Q: A phenylalanine stands out among the arginines and leucines on this site's helices. It belongs to the target, large ribosomal subunit protein uL29 from Trichormus variabilis, and the binder is a nanobody.

Target sequence: MPLPKISEARELSDERLVEEITAVKKQLFQLRLQKATRQLDKPHQFRHARHRLAQLLTVEGERKRAAATQSPQE

Starting nanobody: QVQLVESGGGLVQPGGRLRLSCAASGFTLPIIMAQWYRQSPGTERELVAAIIPHDGMTDYGDSVKGRFTISRDNAKTTVYLEMNSLKPEDTATYYCSADDADGTYWGRGTQVTVSS

The two are predicted to dock like this:
Amino acid sequence: MPLPKISEARELSDERLVEEITAVKKQLFQLRLQKATRQLDKPHQFRHARHRLAQLLTVEGERKRAAATQSPQE
Amino acid sequence: QVQLVESGGGLVQPGGRLRLSCAASGFTLPIIMAQWYRQSPGTERELVAAIIPHDGMTDYGDSVKGRFTISRDNAKTTVYLEMNSLKPEDTATYYCSADDADGTYWGRGTQVTVSS
């Protein structure tokens, strides 16, 4: 399974970005905390999710900094 | 070089409390997830609690829900485990673990012994 690309995260709308961050966080907990997750027949799922979340958070941070540099005089 | 250093373990009576700390250093990438594991001799390592430092979202193993609290201080790059209502069954070596995008890293562990 190929690792996710940050370009895929950059294509998300602001609304989809929030949804995807939430979904990947839940996936990470499921892969770590359930006894079924110790049966990770697919350890690449955790590695993929880890990379995906890192990329999504990078894009979120970029958008927040861009929004913060715009004057919020309204 | 990444280091995770656990502290705060010790001997405590049943019903007691302890607070473990895990000081992280040397990360060049953001920490995506951190967790506490525990292991008793002759058993497999058990995941106790996990946290995503970005927003503080947490989850817990069933055996510790309601008794243990994981938290973090991002300014100190430190993760904590507050352990309350301790039981003899909680006796184990407790390990801190952290993930960045590239890998998973482990501390050396701290011993917690719950005994009357």

How should I read what follows?

A: Every structure and outcome is a computed prediction about the interface, with nothing measured. Each design is compared with its parent, the best design so far. Replacements are always in the nanobody, and numbering is sequential along each chain rather than an antibody scheme.

Q: What does I32R, in CDR1, do?

A: It is predicted to bind far worse. The binder's I32 rests against target L53 and A54, and with arginine there is no reliable placement. A long, charged side chain probably suits this nonpolar patch poorly.

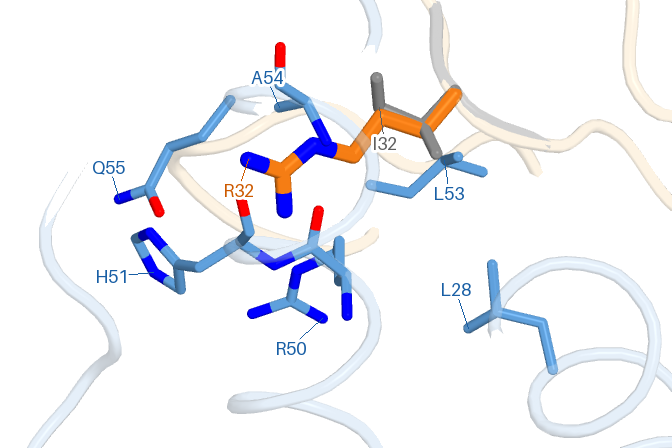
I32R laid onto the parent's pose near target L53 and A54, with the old side chain gray, the new one orange and target residues blue. The close-ups each come from a single predicted structure, whose polar contacts are dashed; the text follows the consensus of the predictions, so the two can differ.

Q: And I32N?

A: It also ranks far worse, with an uncertain pose. Asparagine is neutral and close to isoleucine in size, so both results point to a need for hydrophobic contact with target L53 and A54.

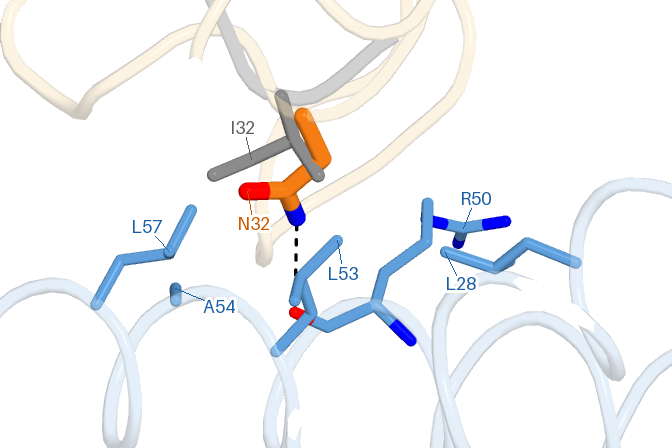
I32N beside target L53, A54 and L57.

Q: How about M33N, I51V and D100Y, one in each CDR?

A: The design scores far below the parent and cannot be placed with confidence. In the parent, M33 nestles against target L28, F29 and R32, I51 grazes F29, and D100 makes a backbone hydrogen bond with target R50. Losing methionine's nonpolar reach is a plausible cause, but the replacements cannot be separated.

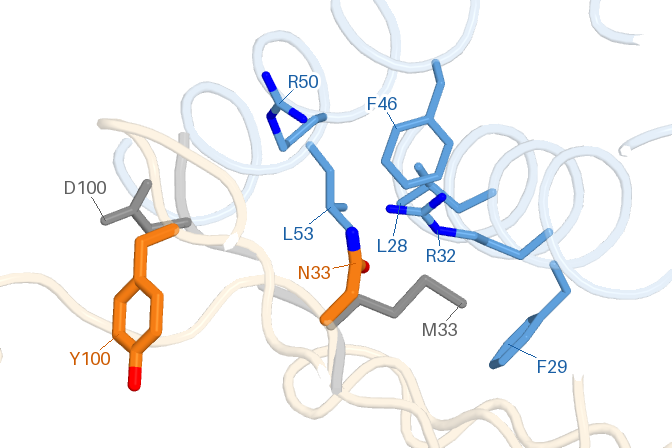
M33N and D100Y laid onto the parent's pose near target L28, F29, R32 and R50.

Q: What happens with D55L in CDR2?

A: The modelled interaction gets weaker, and the pose becomes doubtful. The binder's D55 forms a salt bridge with target K25, which uncharged leucine cannot supply.

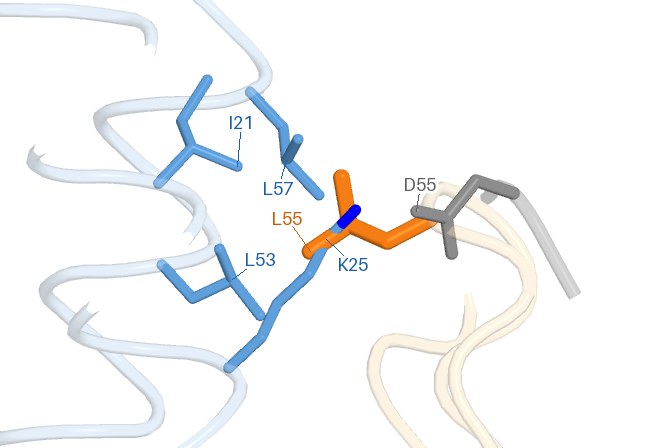
D55L laid onto the parent's pose near target I21 and K25.

Q: What about A50V and D55E in CDR2, with G103Y in CDR3?

A: This design outperforms the parent in silico and takes its place. V50 brings more nonpolar surface to the existing contact with target F29. E55 keeps the salt bridge to target K25, though it sits near the like-charged E60. Y103 makes a backbone hydrogen bond with target R50, which glycine only brushed.

Elsewhere, the binder's H54 gains hydrogen bonding to K25 and its D99 a salt bridge to R50, while its Q35 loses a hydrogen bond to target R32. No single replacement can take the credit.

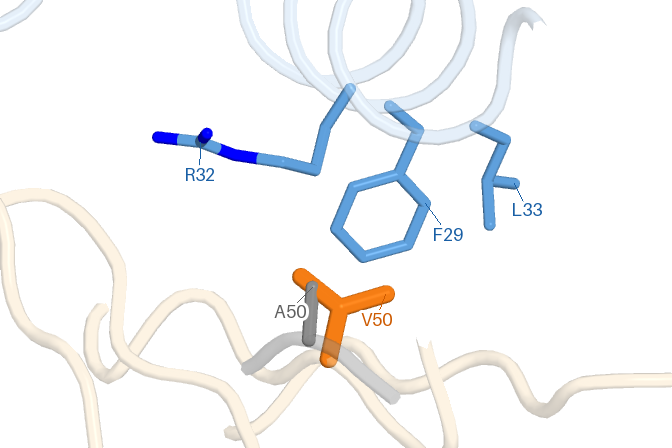
A50V beside target F29, R32 and L33.

Q: How does D59W, in CDR2, fare?

A: It ranks worse. Tryptophan lies against target F29 and L33, as aspartate did. The binder's L47 gains contact with target A36 and its E55 no longer sits close to target E60, but its I32 loses target A54. These mixed changes do not clearly explain the drop.

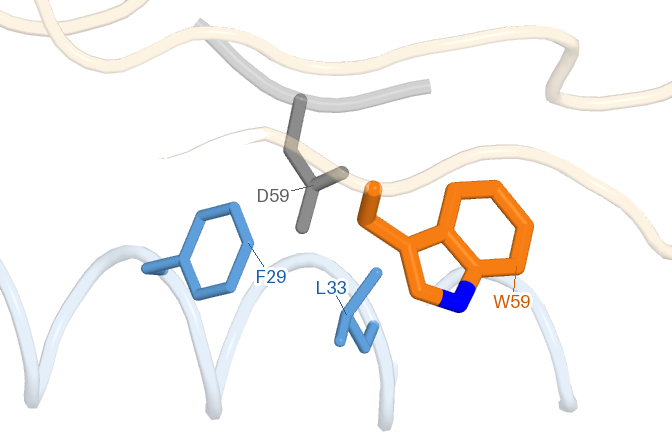
D59W beside target F29 and L33.

Q: And M33Q, T58M and D102E, across the three CDRs?

A: The design underperforms badly in silico, with no dependable pose. The parent's M33 touches target L28, F29, R32 and F46, while T58 only skims F29. Its D102 forms a salt bridge with target R47 and hydrogen bonds with R50 and H51. A more polar residue at 33 or a longer acid at 102 could disturb these contacts, but neither is tested alone.

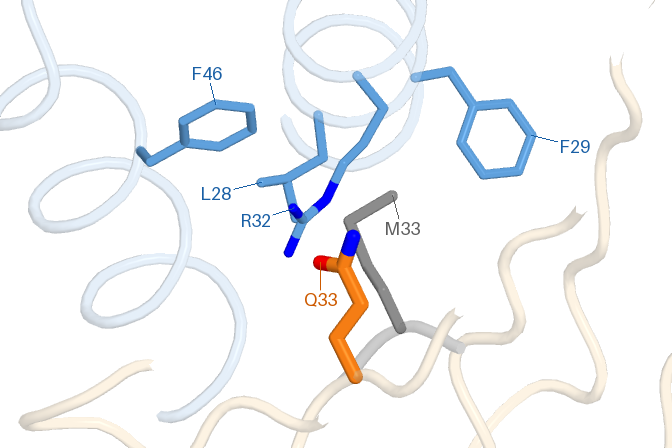
M33Q among target L28, F29, R32 and F46.

Q: What does D99S do in CDR3?

A: It is predicted to bind far worse. The binder's D99 forms salt bridges with target R32 and R50 and leans on F46. Serine has no charge to offer those arginines, which may be why the model finds no convincing placement.

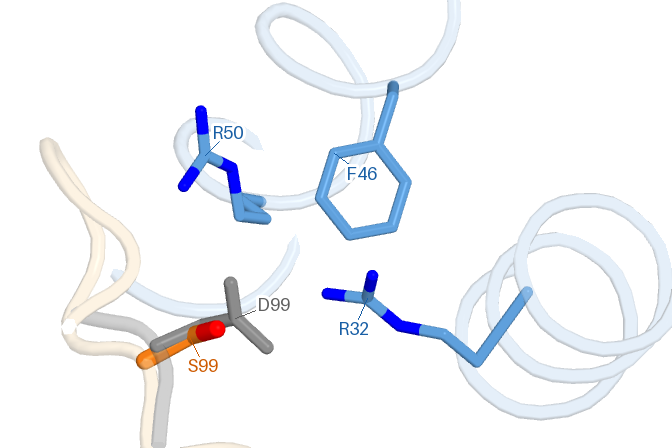
D99S laid onto the parent's pose near target R32, F46 and R50.

Q: What about Y103D, in the same loop?

A: It ranks about the same, and the parent stays. The backbone hydrogen bond to target R50 survives the switch from ring to acid, suggesting that this side chain matters little.

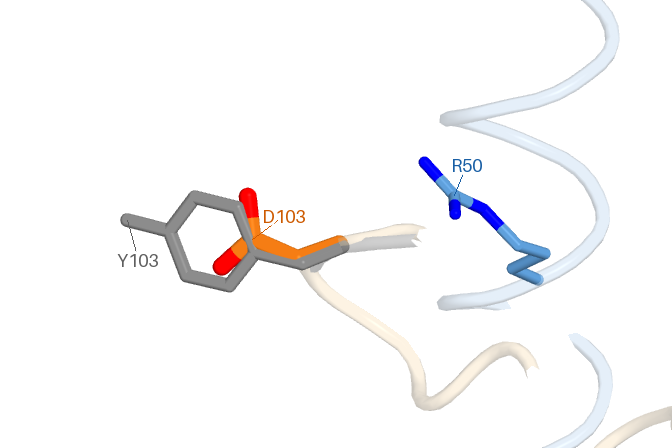
Y103D beside target R50.

Q: And D99K?

A: The modelled interaction gets much weaker, and the pose is unresolved. Lysine puts a positive charge where aspartate paired with target R32 and R50, presumably turning attraction into repulsion.

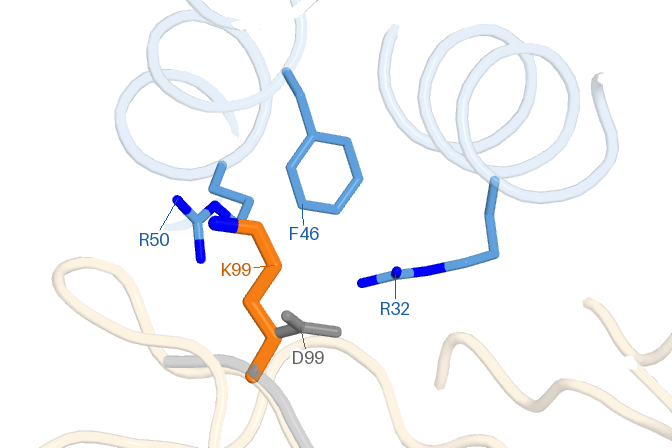
D99K laid onto the parent's pose near target R32, F46 and R50.

Q: How does M57E, in CDR2, fare?

A: It scores above the parent and is carried forward. Like methionine, glutamate lies along target K25 and F29, but its tip adds a salt bridge to K25. That pairing likely outweighs the loss of a backbone hydrogen bond between the binder's H54 and the same lysine.

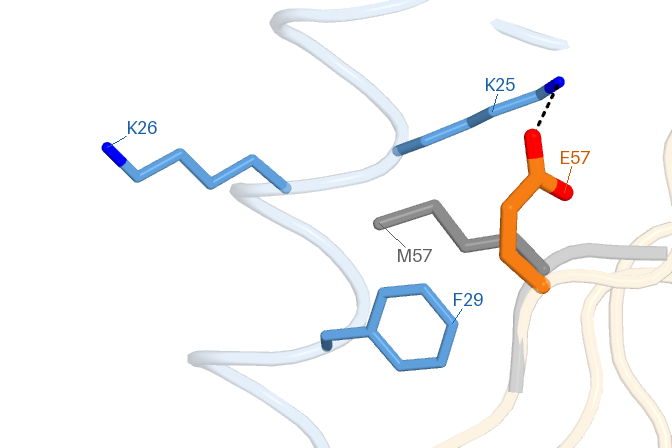
M57E beside target K25, K26 and F29.

Q: What happens with T104Y in CDR3?

A: It ranks far worse. Threonine's hydrogen bond to target R50 disappears, and the nanobody adopts a different pose, with tyrosine against target L3 and R47. The bulky ring may not fit the original arrangement.

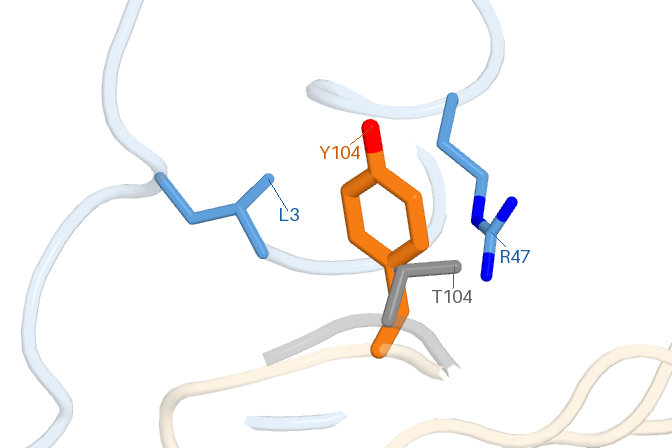
T104Y near target L3 and R47, with the old binder laid onto the new pose.

Q: And Q35D, in CDR1?

A: It is predicted to bind far worse. Both residues make only marginal contact with target R32, so the acid gains no salt bridge. The pose shifts, and the binder loses its hydrogen bonds from Y37 to target R32 and from Y103 to target R50, plus V50's contact with target L33. An acid near an arginine seems to need the right geometry to help.

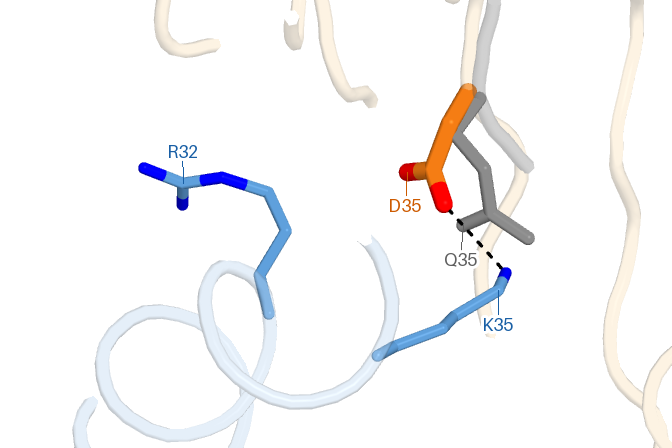
Q35D near target R32 and K35.

Q: What about D59W together with D99T and A101L?

A: The design scores far below the parent, with no trustworthy pose. The parent's D59 touches target F29 and L33, and its A101 sits against target H51 with a backbone hydrogen bond. Losing D99's salt bridges is a likely cause, given the serine and lysine results, though the other replacements may contribute.

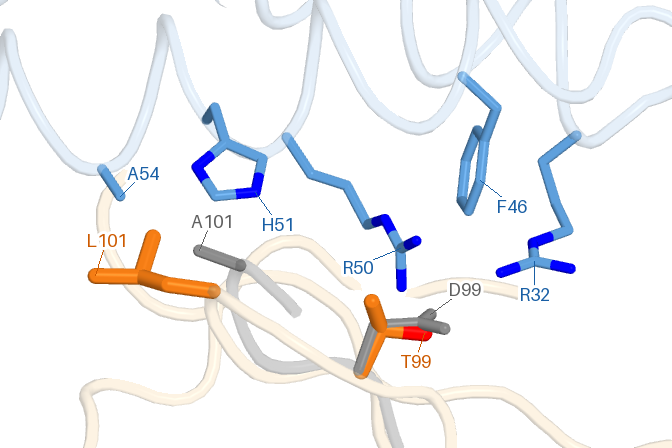
A101L and D99T laid onto the parent's pose near target R32, R50 and H51.

Q: And D59W alone on the current parent?

A: Here it is predicted to bind better, and it becomes the parent. The broad ring lies against target F29 and L33, a plausible match for that hydrophobic surface. The binder's L47 gains target A36 and its D102 gains a backbone hydrogen bond to target R50, while its L47 and V50 lose target L33.

The same replacement ranked worse before, on a parent differing only by M57E. Its value therefore appears to depend on that neighbor, although the contacts do not show why.

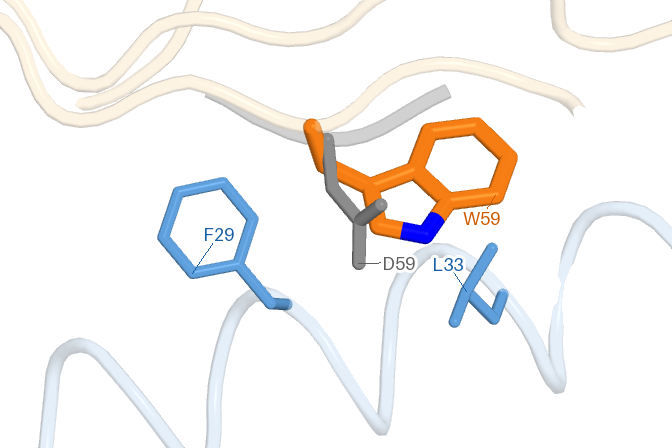
D59W on the E57-bearing parent, beside target F29 and L33.

Q: What does A101K do in CDR3?

A: The modelled interaction gets much weaker. Lysine touches target H51 and A54, but alanine's backbone hydrogen bond to H51 is gone. The binder's I32 trades target L53 for R50, and its Q35 regains a hydrogen bond to target R32. A long, positive side chain may unsettle the loop beside this arginine-rich helix.

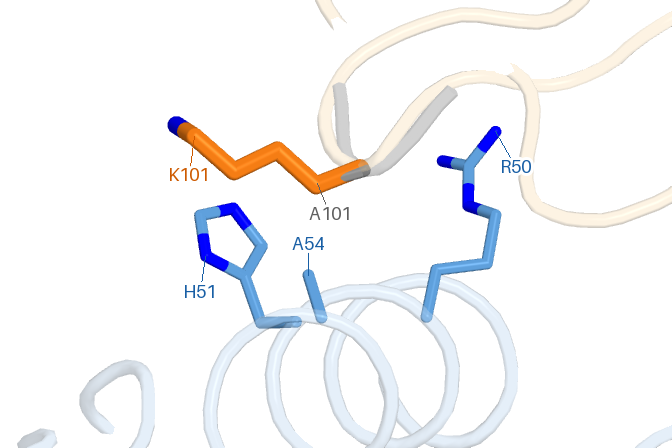
A101K beside target R50, H51 and A54.

Q: How about D99I?

A: It underperforms heavily in silico, and its placement is unreliable. Isoleucine might suit target F46, but it cannot replace the salt bridges to target R32 and R50.

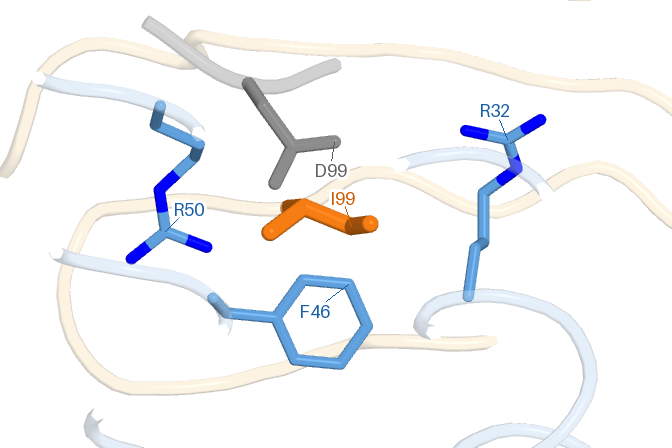
D99I laid onto the parent's pose near target R32, F46 and R50.

Q: And T58L with D99E and D100S?

A: The design ranks far worse. Binder positions 58 and 100 remain peripheral, just grazing target F29 and R50 respectively. E99 keeps the salt bridge to target R32 and the contact with F46, but loses R50. The binder's M33 also loses target F46, and its H54 no longer rests against target K25. Aspartate's length may matter as well as its charge, though glutamate is not tested alone.

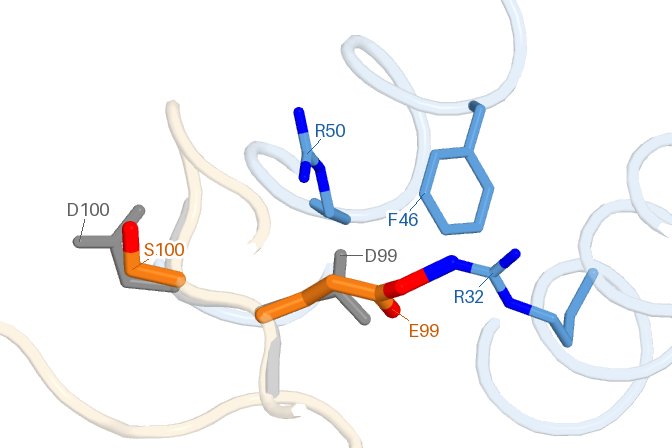
D99E and D100S near target R32, F46 and R50.

Q: What happens with W59I?

A: It scores below the parent. Isoleucine still touches target F29 and L33, but the binder's Y37 loses its hydrogen bond to target R32. The binder's L47 moves from target A36 to L33, and its I32 gains target R50. Hydrophobicity alone seems insufficient, and tryptophan's breadth may help position its neighbors.

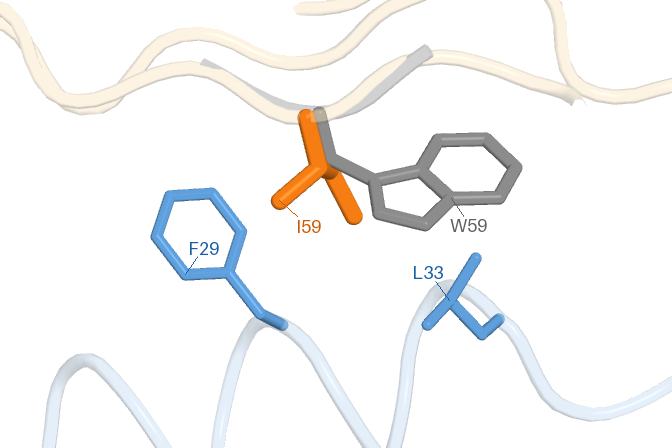
W59I beside target F29 and L33.

Q: Which design is best overall?

A: The one carrying A50V, D55E, M57E, D59W and G103Y. It is predicted to bind far better than the start, with a confidently modelled interface.

Final nanobody: QVQLVESGGGLVQPGGRLRLSCAASGFTLPIIMAQWYRQSPGTERELVAVIIPHEGETWYGDSVKGRFTISRDNAKTTVYLEMNSLKPEDTATYYCSADDADYTYWGRGTQVTVSS

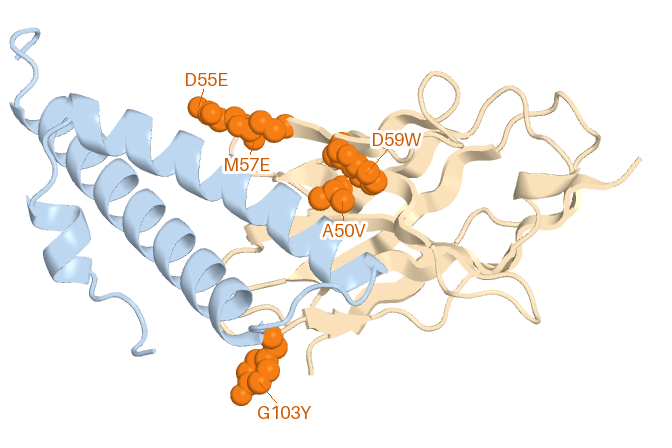
The whole final complex, with the target pale blue, the binder pale orange and side chains that differ from the start shown as orange spheres.

Q: What does this target want from a binder?

A: The predictions favor hydrophobic contact flanked by well-placed acids. Target F29 is surrounded by the binder's M33, V50, I52 and W59, with tryptophan favored only alongside E57. Target L53 and A54 suit a nonpolar residue such as isoleucine at binder position 32.

Target K25 favors acids at binder positions 55 and 57. Target R32 and R50 favor aspartate at 99, since every design replacing it ranks far worse. The binder's D102 pairs with target R47, while framework residues Y37 and E44 engage target R32 and R38. Small residues at binder positions 101 and 104 preserve hydrogen bonds to target H51 and R50, whereas 103 accepts either tyrosine or aspartate.

The predictions argue against polar or charged residues at binder position 32, leucine at 55, aspartate at 35, lysine at 99 or 101, and tyrosine at 104. Polar replacements at 33 also look risky, though they appear only in combinations.